# Variants of an antibody Fv against a bacterial DUF4926 domain-containing protein

The target, a bacterial DUF4926 domain-containing protein: MKTLDVVALVKDCPEEGLRRGQVGTVVDAPSPGVYLVEFADIGGEPYAFLMAPETDLLVLHHRPALKVA

The starting Fv, numbered sequentially along each chain: VH: EVQLVESGGGLVQPGGSLRLSCAASGFDFDYHYMNWVRQAPGKGLEWVGEIKLKVEGGTTHYAESVKGRFTISRDDSKNSLYLQMNSLKTEDTAVYYCARTKFILSSRRRYYRILDPWGQGTTVTVSS VL: DIVMTQTPLSLSVTPGQPASISCKSSQSLLDKYGRTGLNWVLQKPGQSPQRLIYEVSNRDSGVPDRFSGSGSGTDFTLKISRVEAEDVGVYYCMQSLEGYTFGQGTKLEIK

Structure prediction before any mutation:
Amino acid sequence: MKTLDVVALVKDCPEEGLRRGQVGTVVDAPSPGVYLVEFADIGGEPYAFLMAPETDLLVLHHRPALKVA
Amino acid sequence: EVQLVESGGGLVQPGGSLRLSCAASGFDFDYHYMNWVRQAPGKGLEWVGEIKLKVEGGTTHYAESVKGRFTISRDDSKNSLYLQMNSLKTEDTAVYYCARTKFILSSRRRYYRILDPWGQGTTVTVSS
Amino acid sequence: DIVMTQTPLSLSVTPGQPASISCKSSQSLLDKYGRTGLNWVLQKPGQSPQRLIYEVSNRDSGVPDRFSGSGSGTDFTLKISRVEAEDVGVYYCMQSLEGYTFGQGTKLEIK
Repeated sequence: MKTLDVVALVKDCPEEGLRRGQVGTVVDAPSPGVYLVEFADIGGEPYAFLMAPETDLLVLHHRPALKVA
Repeated sequence: EVQLVESGGGLVQPGGSLRLSCAASGFDFDYHYMNWVRQAPGKGLEWVGEIKLKVEGGTTHYAESVKGRFTISRDDSKNSLYLQMNSLKTEDTAVYYCARTKFILSSRRRYYRILDPWGQGTTVTVSS
Repeated sequence: DIVMTQTPLSLSVTPGQPASISCKSSQSLLDKYGRTGLNWVLQKPGQSPQRLIYEVSNRDSGVPDRFSGSGSGTDFTLKISRVEAEDVGVYYCMQSLEGYTFGQGTKLEIK
């Protein structure tokens, strides 16, 4: 998981008003396995910011097709 | 509501030991770095140390004045922060606060670290 | 260690008048990402410290706009344009570049 990865939350974070499945972008990694994630609305405006462990984040892949062997 | 409540302060003799606790509520404790900050009577604030997340190995950093004598630990299952103070000196007499490190977002993908909130404090007196 | 020096250490102000507090650091507080790790904290009488201003000039939520911060590098200022009775307390500057270090504090009192 690297800076600029697009990630989804895998659990709710109610103190930040965030739910499982919300999508953000990794903006920094203050230490190994921990990421600062910016959540933006459809217009690109940031609305939330979370420091989260990697285990609570799922990297999303943008390419639509998986080649089957 | 976010709250931090310290406990465990008291009177102890020089060379003694004492363990402070900080109970956290109203936020996801295991997502936040935690700090101890102290204030000697009639004096200013002095940072004591910080503990990072358990997923990072629980790494700690200390002010030089307490390094080797104080140990910060956390128990995320109990939403609790601890300060073990050994080899206490009269200059360790202070009100001890716990405080949460919070990372906040600015409008350009910049972020800053701050101490918020702070507890009400617990008093430690080191005296013969 | 970064040393933070505040002046004055005590300030007595007539209500409605301005106040200004200076804070100097022993080294630049600018980090490699262009952020300046200078913050202001207020401790009201009988209370625990509370956040006031972060990164030089950004007011925390609920802080009145009569509070403003400025400065760069090693020289920083907190200003209160019009002091009110609720502003009494001790004001600390705090660096967050390398750990945390507080200034000595400035006690603000009403005349």

All structures and binding outcomes here are computed predictions, and none has been measured.

1. The first variant puts arginine in place of VH Tyr111, a CDR-H3 residue that hydrogen-bonds to target Asp28 and rests against Leu36 and Phe49. If this edit is made, binding is likely to be comparable, so the starting design remains the incumbent, or best so far. The arginine forms a salt bridge with target Asp28 and touches Pro30 and Leu36, but leaves Phe49. The charge pair may offset the lost aromatic packing.

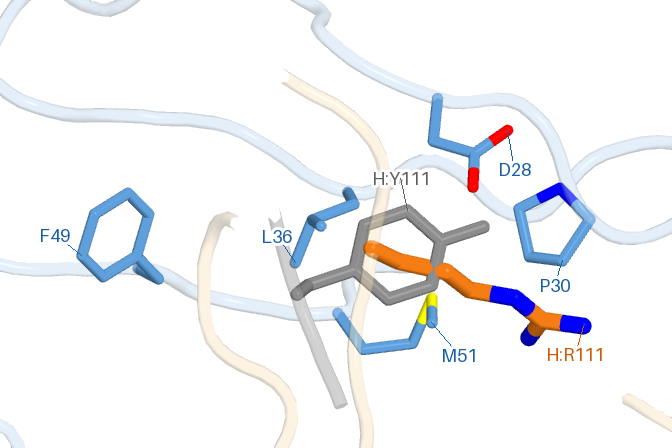
Arginine in place of VH Tyr111 near target Asp28, Leu36 and Phe49, with the old side chain gray, the new one orange and target residues blue. These views use one predicted model apiece and draw its polar contacts as dashes; the text counts only contacts that most of the models share.

2. Phenylalanine goes in place of VH Glu56, which reaches from CDR-H2 to hydrogen-bond with target Ser31 and touch Val34. The model suggests that this leaves affinity lower than before, and the edit is dropped. No reliable bound arrangement emerges, but a ring unable to replace the hydrogen bond plausibly suits this spot poorly.

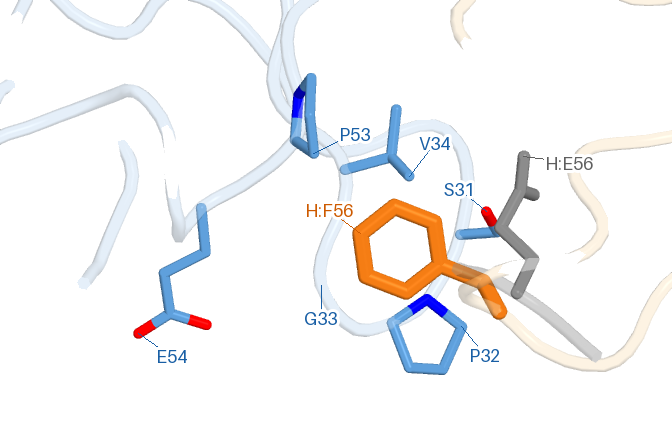
Phenylalanine in place of VH Glu56, overlaid on the incumbent's pose near target Ser31 and Val34.

3. This variant has phenylalanine in place of VH Leu53 and alanine in place of VH Arg109. The CDR-H2 leucine lies against target Val34 and Met51, while the CDR-H3 arginine touches Val27 and pairs with Glu38. Compared with the incumbent, the combination is predicted to reduce affinity and is discarded. Its placement is too uncertain to reveal new contacts, and neither edit can be blamed alone.

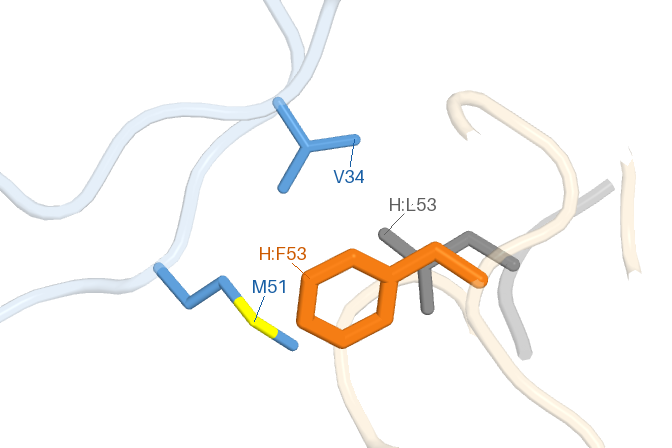
Phenylalanine in place of VH Leu53, overlaid on the incumbent's pose beside target Val34 and Met51.

4. Arginine goes in place of VH Tyr31 in CDR-H1, where the tyrosine contacts target Cys13, Leu50 and Pro53 and hydrogen-bonds to Asp56. The takeaway is that predicted binding improves, making this variant the incumbent. The arginine exchanges those contacts for a hydrogen bond to the backbone of target Met51. The nearby acidic residues may favor its positive charge, although the contacts alone do not explain the gain.

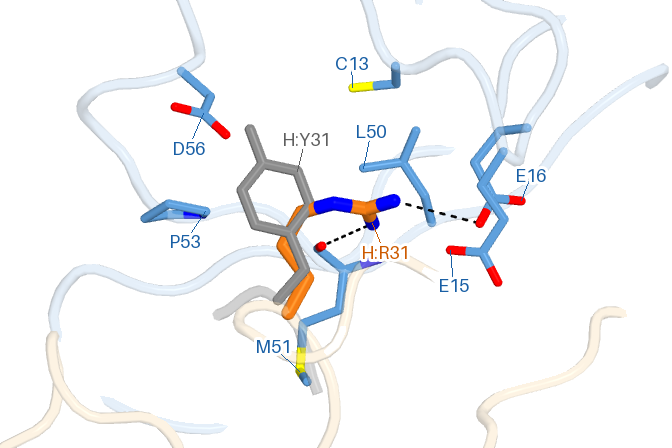
Arginine in place of VH Tyr31, with target Cys13, Glu16, Met51 and Asp56.

5. Next comes phenylalanine in place of VH Val55, a CDR-H2 residue touching target Pro53. On evaluation, this binder is expected to bind more weakly than the incumbent and is set aside. The ring reaches target Val34 and Ala52 as well as Pro53, but VH Leu53 loses Val34, and VH Asp28 loses a backbone hydrogen bond to target Glu15. The added bulk may disturb the fit of its neighbors.

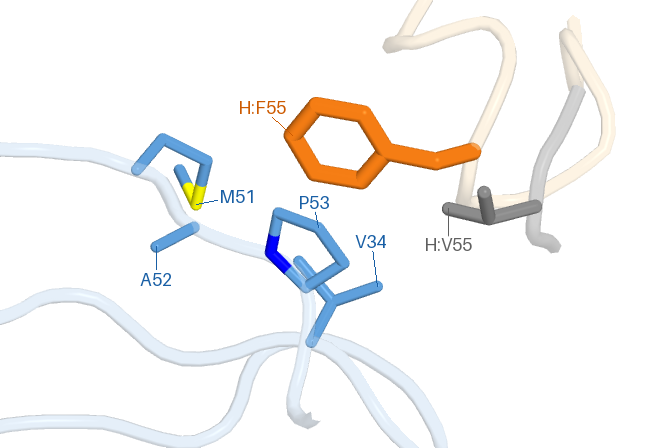
Phenylalanine in place of VH Val55, beside target Val34, Ala52 and Pro53.

6. Histidine goes in place of VH Arg109, which in the incumbent touches target Leu4 and Val27 and forms a salt bridge with Glu38. Set against the incumbent, the variant is indistinguishable in computed binding and is not adopted. A backbone hydrogen bond to target Glu38 takes over from the earlier contacts, suggesting that this salt bridge is dispensable.

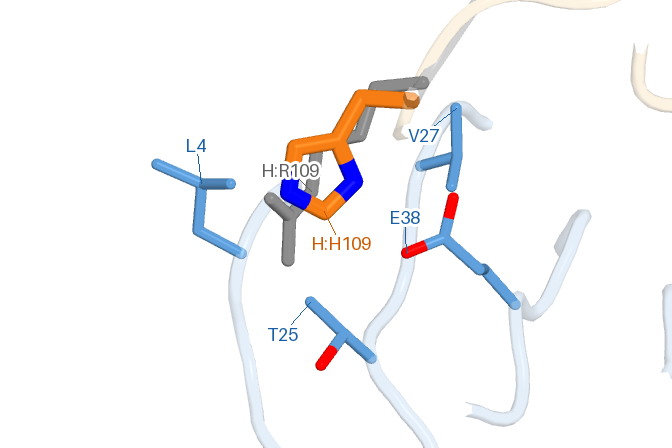
Histidine in place of VH Arg109, near target Leu4, Val27 and Glu38.

7. Proline in place of VH Arg31 accompanies phenylalanine in place of VH Leu105. The arginine bonds to the backbone of target Met51, and the CDR-H3 leucine contacts Glu38, Pro46 and Phe49. If both edits are made, binding is likely to be far poorer, so neither is kept. The variant cannot be placed reliably on the target. Proline could constrain its loop or phenylalanine could crowd the interface, but their effects cannot be separated.

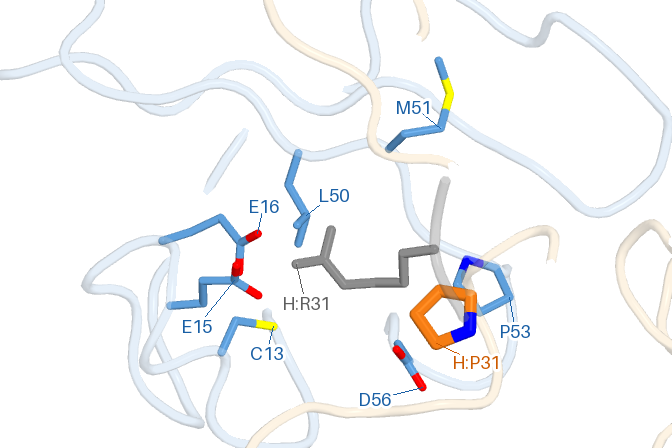
Proline in place of VH Arg31, with target Glu16, Leu50 and Met51.

8. Glutamine goes in place of VH Glu56, and tyrosine in place of VH Phe103. The glutamate bonds to target Ser31 and touches Val34, while the CDR-H3 ring lies over Leu36, Phe49 and Met51. The model suggests that these edits leave affinity far lower than before, and the incumbent stands. Both are chemically modest, and without a dependable structure the loss is unexplained.

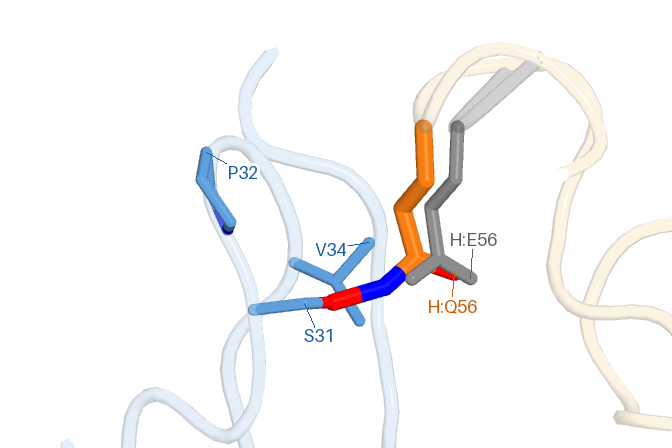
Glutamine in place of VH Glu56, near target Ser31, Pro32 and Val34.

9. Histidine goes in place of VH Phe27, a CDR-H1 residue that only grazes target Glu15. Compared with the incumbent, the edit is predicted to preserve affinity, and it is not carried forward. The histidine just brushes target Pro14, and VH Asp28 loses its backbone hydrogen bond to target Glu15. So peripheral a side chain probably contributes little.

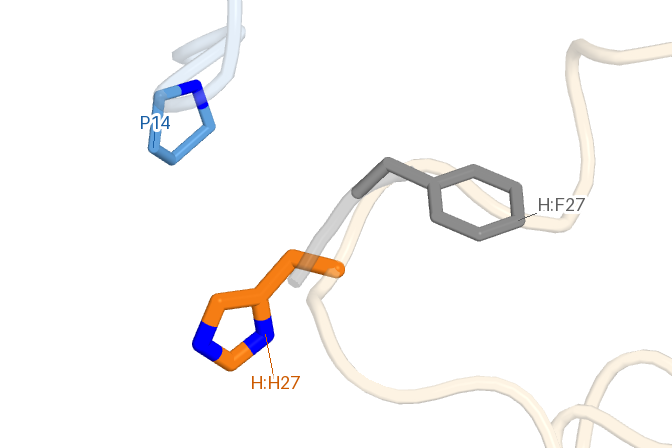
Histidine in place of VH Phe27 near target Pro14, with the incumbent overlaid on the new pose.

10. Tyrosine returns in place of VH Arg31, alongside leucine in place of VH Arg113. The former arginine bonds to the backbone of target Met51, while the latter, in CDR-H3, has no consistent target partner. The upshot is that predicted binding deteriorates, so both arginines stay. The tyrosine regains its bond to target Asp56 and much of its packing, and the leucine makes no lasting contact. This agrees with variant 4, although the leucine could also act indirectly.

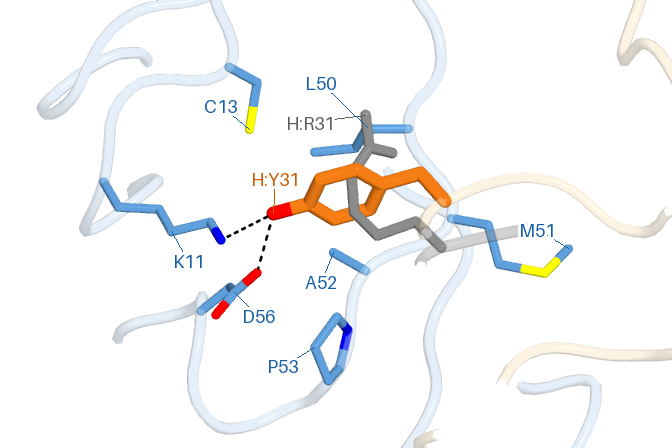
Tyrosine in place of VH Arg31, among target Cys13, Leu50, Pro53 and Asp56.

11. Tryptophan goes in place of VH Leu53, which sits against target Val34 and Met51. This binder is expected to bind about as strongly as the incumbent, which is retained. The larger ring keeps both contacts and adds target Ala52 and Pro53, while VH Arg31 comes close to the similarly charged target Lys11. Repulsion may cancel the extra packing, or leucine may already cover what matters.

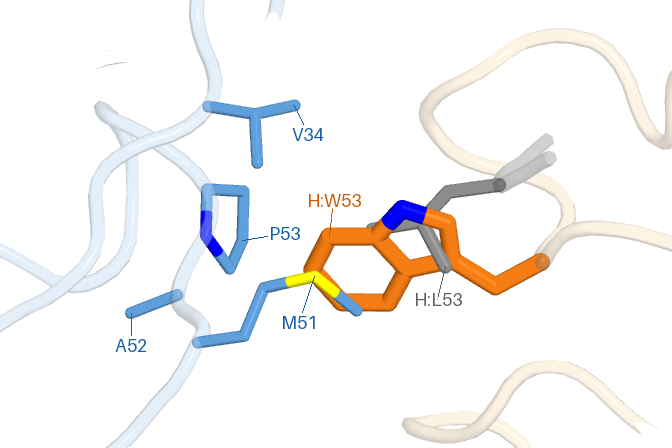
Tryptophan in place of VH Leu53, beside target Val34, Met51, Ala52 and Pro53.

12. Tyrosine in place of VH Phe103 is now paired with lysine in place of VL Tyr33. The phenylalanine covers target Leu36, Phe49 and Met51, while the CDR-L1 tyrosine scarcely reaches target Asp28. Set against the incumbent, the variant shows superior computed binding and replaces it. VH Tyr103 keeps the ring's contacts, VL Lys33 forms a salt bridge with target Asp28, and VH Lys52 gains a hydrogen bond to target Ser31. The charge pair is a plausible contributor, though neither edit is isolated. VH Tyr103 appears acceptable here, which casts suspicion on the glutamine in variant 8.

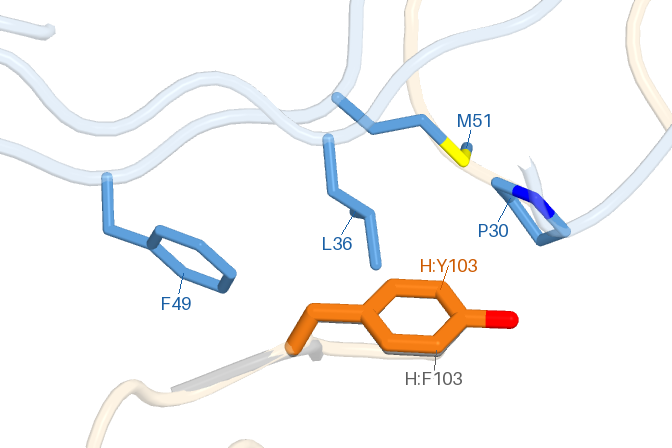
Tyrosine in place of VH Phe103, with target Pro30, Leu36, Phe49 and Met51.

13. In CDR-H1, threonine goes in place of VH Asp28 and leucine in place of VH Arg31. In the incumbent, the aspartate touches target Glu15 and lies near the similarly charged Glu16, while the arginine pairs with Glu16 and contacts Cys13, Ala52 and Pro53. If both edits are made, binding is likely to be better, and this variant becomes the incumbent. The threonine hydrogen-bonds to target Glu16 through backbone and side chain, and the leucine settles against Leu50 and Pro53. Relief of repulsion and nonpolar packing may together outweigh the lost salt bridge.

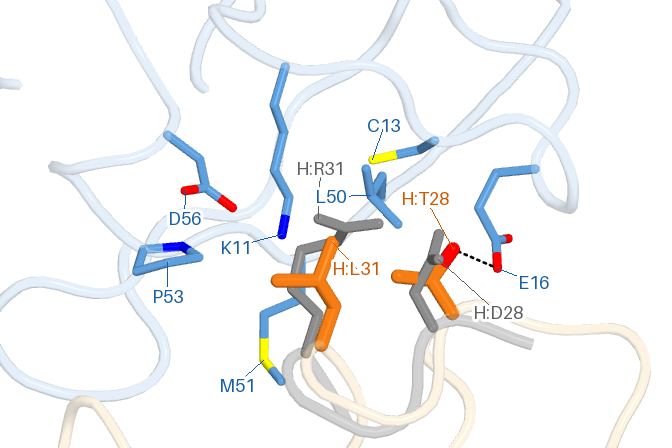
Leucine in place of VH Arg31 and threonine in place of VH Asp28, near target Glu16, Leu50 and Pro53.

14. Histidine in place of VH Gly26 accompanies valine in place of VH Glu56. The CDR-H1 glycine skims target Glu15, and the glutamate bonds to Ser31 and touches Val34. The model suggests that the pair leaves affinity lower than before, so it is dropped. The histidine remains peripheral, while the valine keeps target Val34 but loses the bond to Ser31. That loss is a likely cause, consistent with variants 2 and 8, though not isolated here.

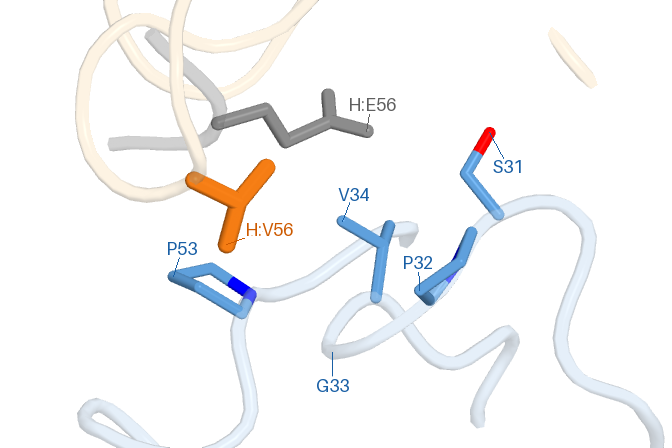
Valine in place of VH Glu56, near target Ser31 and Val34.

15. Alanine goes in place of VH Leu105, which now rests against target Glu38 and Phe49. Compared with the incumbent, the edit is predicted to reduce affinity, and the leucine stays. Alanine reaches only target Phe49, and VH Tyr103 loses touch with target Pro30. A methyl group is probably too small to fill this space.

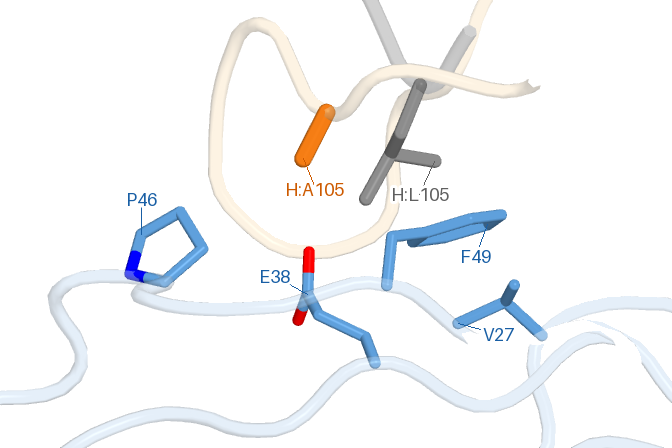
Alanine in place of VH Leu105, beside target Glu38, Pro46 and Phe49.

16. Asparagine goes in place of VH Tyr33, a CDR-H1 residue lying against target Met51. The takeaway is that predicted binding deteriorates sharply, and the edit is rejected. Asparagine hardly reaches the methionine, VH Asp30 loses a salt bridge with target Lys11, and VH Tyr103 loses target Pro30. The aromatic ring may both cover the methionine and support the surrounding loops.

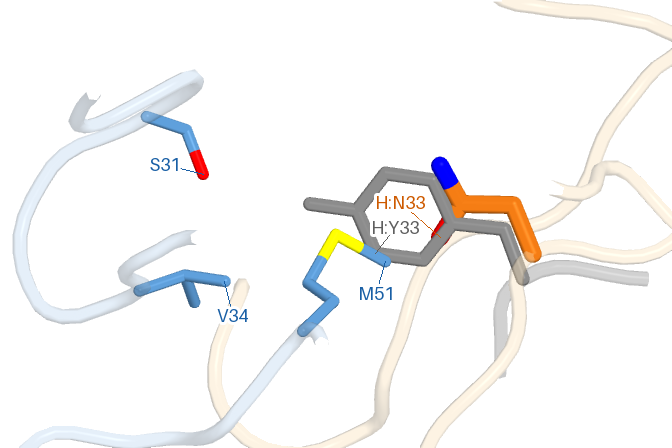
Asparagine in place of VH Tyr33, with target Ser31, Val34 and Met51.

17. Tyrosine goes in place of VH Phe27, which makes only glancing contact with target Glu15 and Glu16. On evaluation, this binder is expected to bind about as strongly as the incumbent and is not adopted. The residue gains a backbone hydrogen bond to target Glu15, but as in variant 9, the choice of ring seems to matter little.

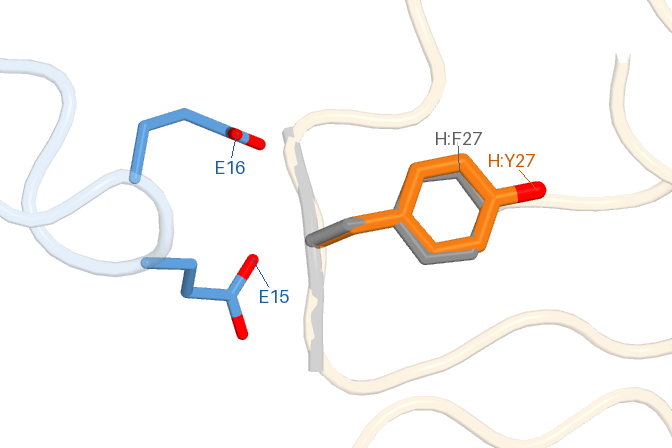
Tyrosine in place of VH Phe27, near target Glu15 and Glu16.

18. In CDR-H3, phenylalanine goes in place of VH Tyr103 and tryptophan in place of VH Ile104. The tyrosine contacts target Pro30, Leu36, Phe49 and Met51, whereas the isoleucine only brushes Phe49. Set against the incumbent, the variant shows inferior computed binding and is discarded. The phenylalanine loses target Pro30, and the tryptophan still only grazes Phe49. Either the lost contact or the unproductive bulk could be responsible.

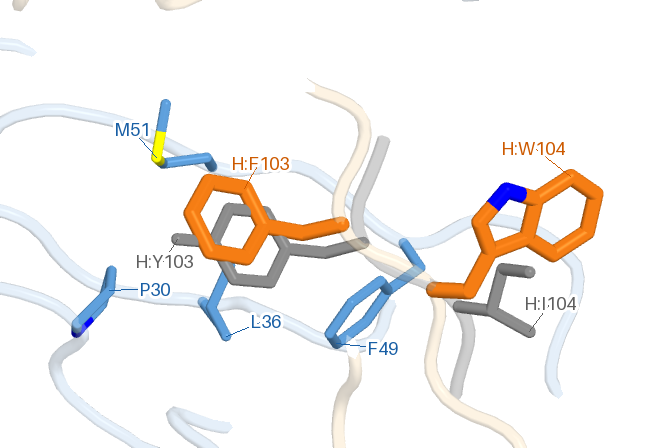
Phenylalanine in place of VH Tyr103 and tryptophan in place of VH Ile104, near target Pro30 and Phe49.

The best design overall is variant 13: VH: EVQLVESGGGLVQPGGSLRLSCAASGFTFDLHYMNWVRQAPGKGLEWVGEIKLKVEGGTTHYAESVKGRFTISRDDSKNSLYLQMNSLKTEDTAVYYCARTKYILSSRRRYYRILDPWGQGTTVTVSS VL: DIVMTQTPLSLSVTPGQPASISCKSSQSLLDKKGRTGLNWVLQKPGQSPQRLIYEVSNRDSGVPDRFSGSGSGTDFTLKISRVEAEDVGVYYCMQSLEGYTFGQGTKLEIK

It carries VH Thr28, VH Leu31, VH Tyr103 and VL Lys33. It is predicted to bind far better than the starting design, with moderate confidence in the modelled interface.

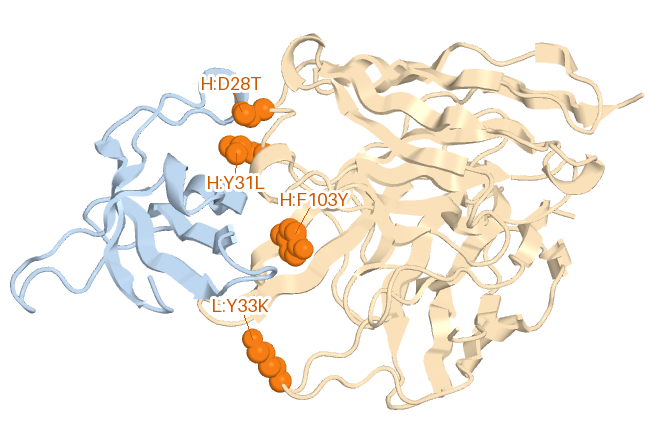
The final complex, with the target pale blue, the binder pale orange and side chains that differ from the start as orange spheres.

The predictions favor a binder that covers the target's nonpolar strand residues Val34, Leu36, Phe49 and Met51. Aromatic rings at VH 33, 103 and 111 and leucines at VH 53 and 105 provide that cover, while VH Leu31 and VH Val55 extend it to target Pro53. Around this core they favor matched polar partners: VH Glu56 for target Ser31, VH Thr28 for target Glu16, VH Asp30 for target Lys11, and VL Lys33 with VH Tyr111 for target Asp28. The retained edits arrive in pairs, so their individual worth is uncertain.

There is some latitude, since histidine or tyrosine at VH 27, tryptophan at VH 53, histidine at VH 109 and arginine at VH 111 each leave predicted binding about level. The predictions argue against shrinking VH Tyr33 or VH Leu105, placing a bulky ring at VH 55 and replacing VH Glu56. More tentatively, they disfavor proline at VH 31 and an acidic side chain at VH 28, beside target Glu15 and Glu16.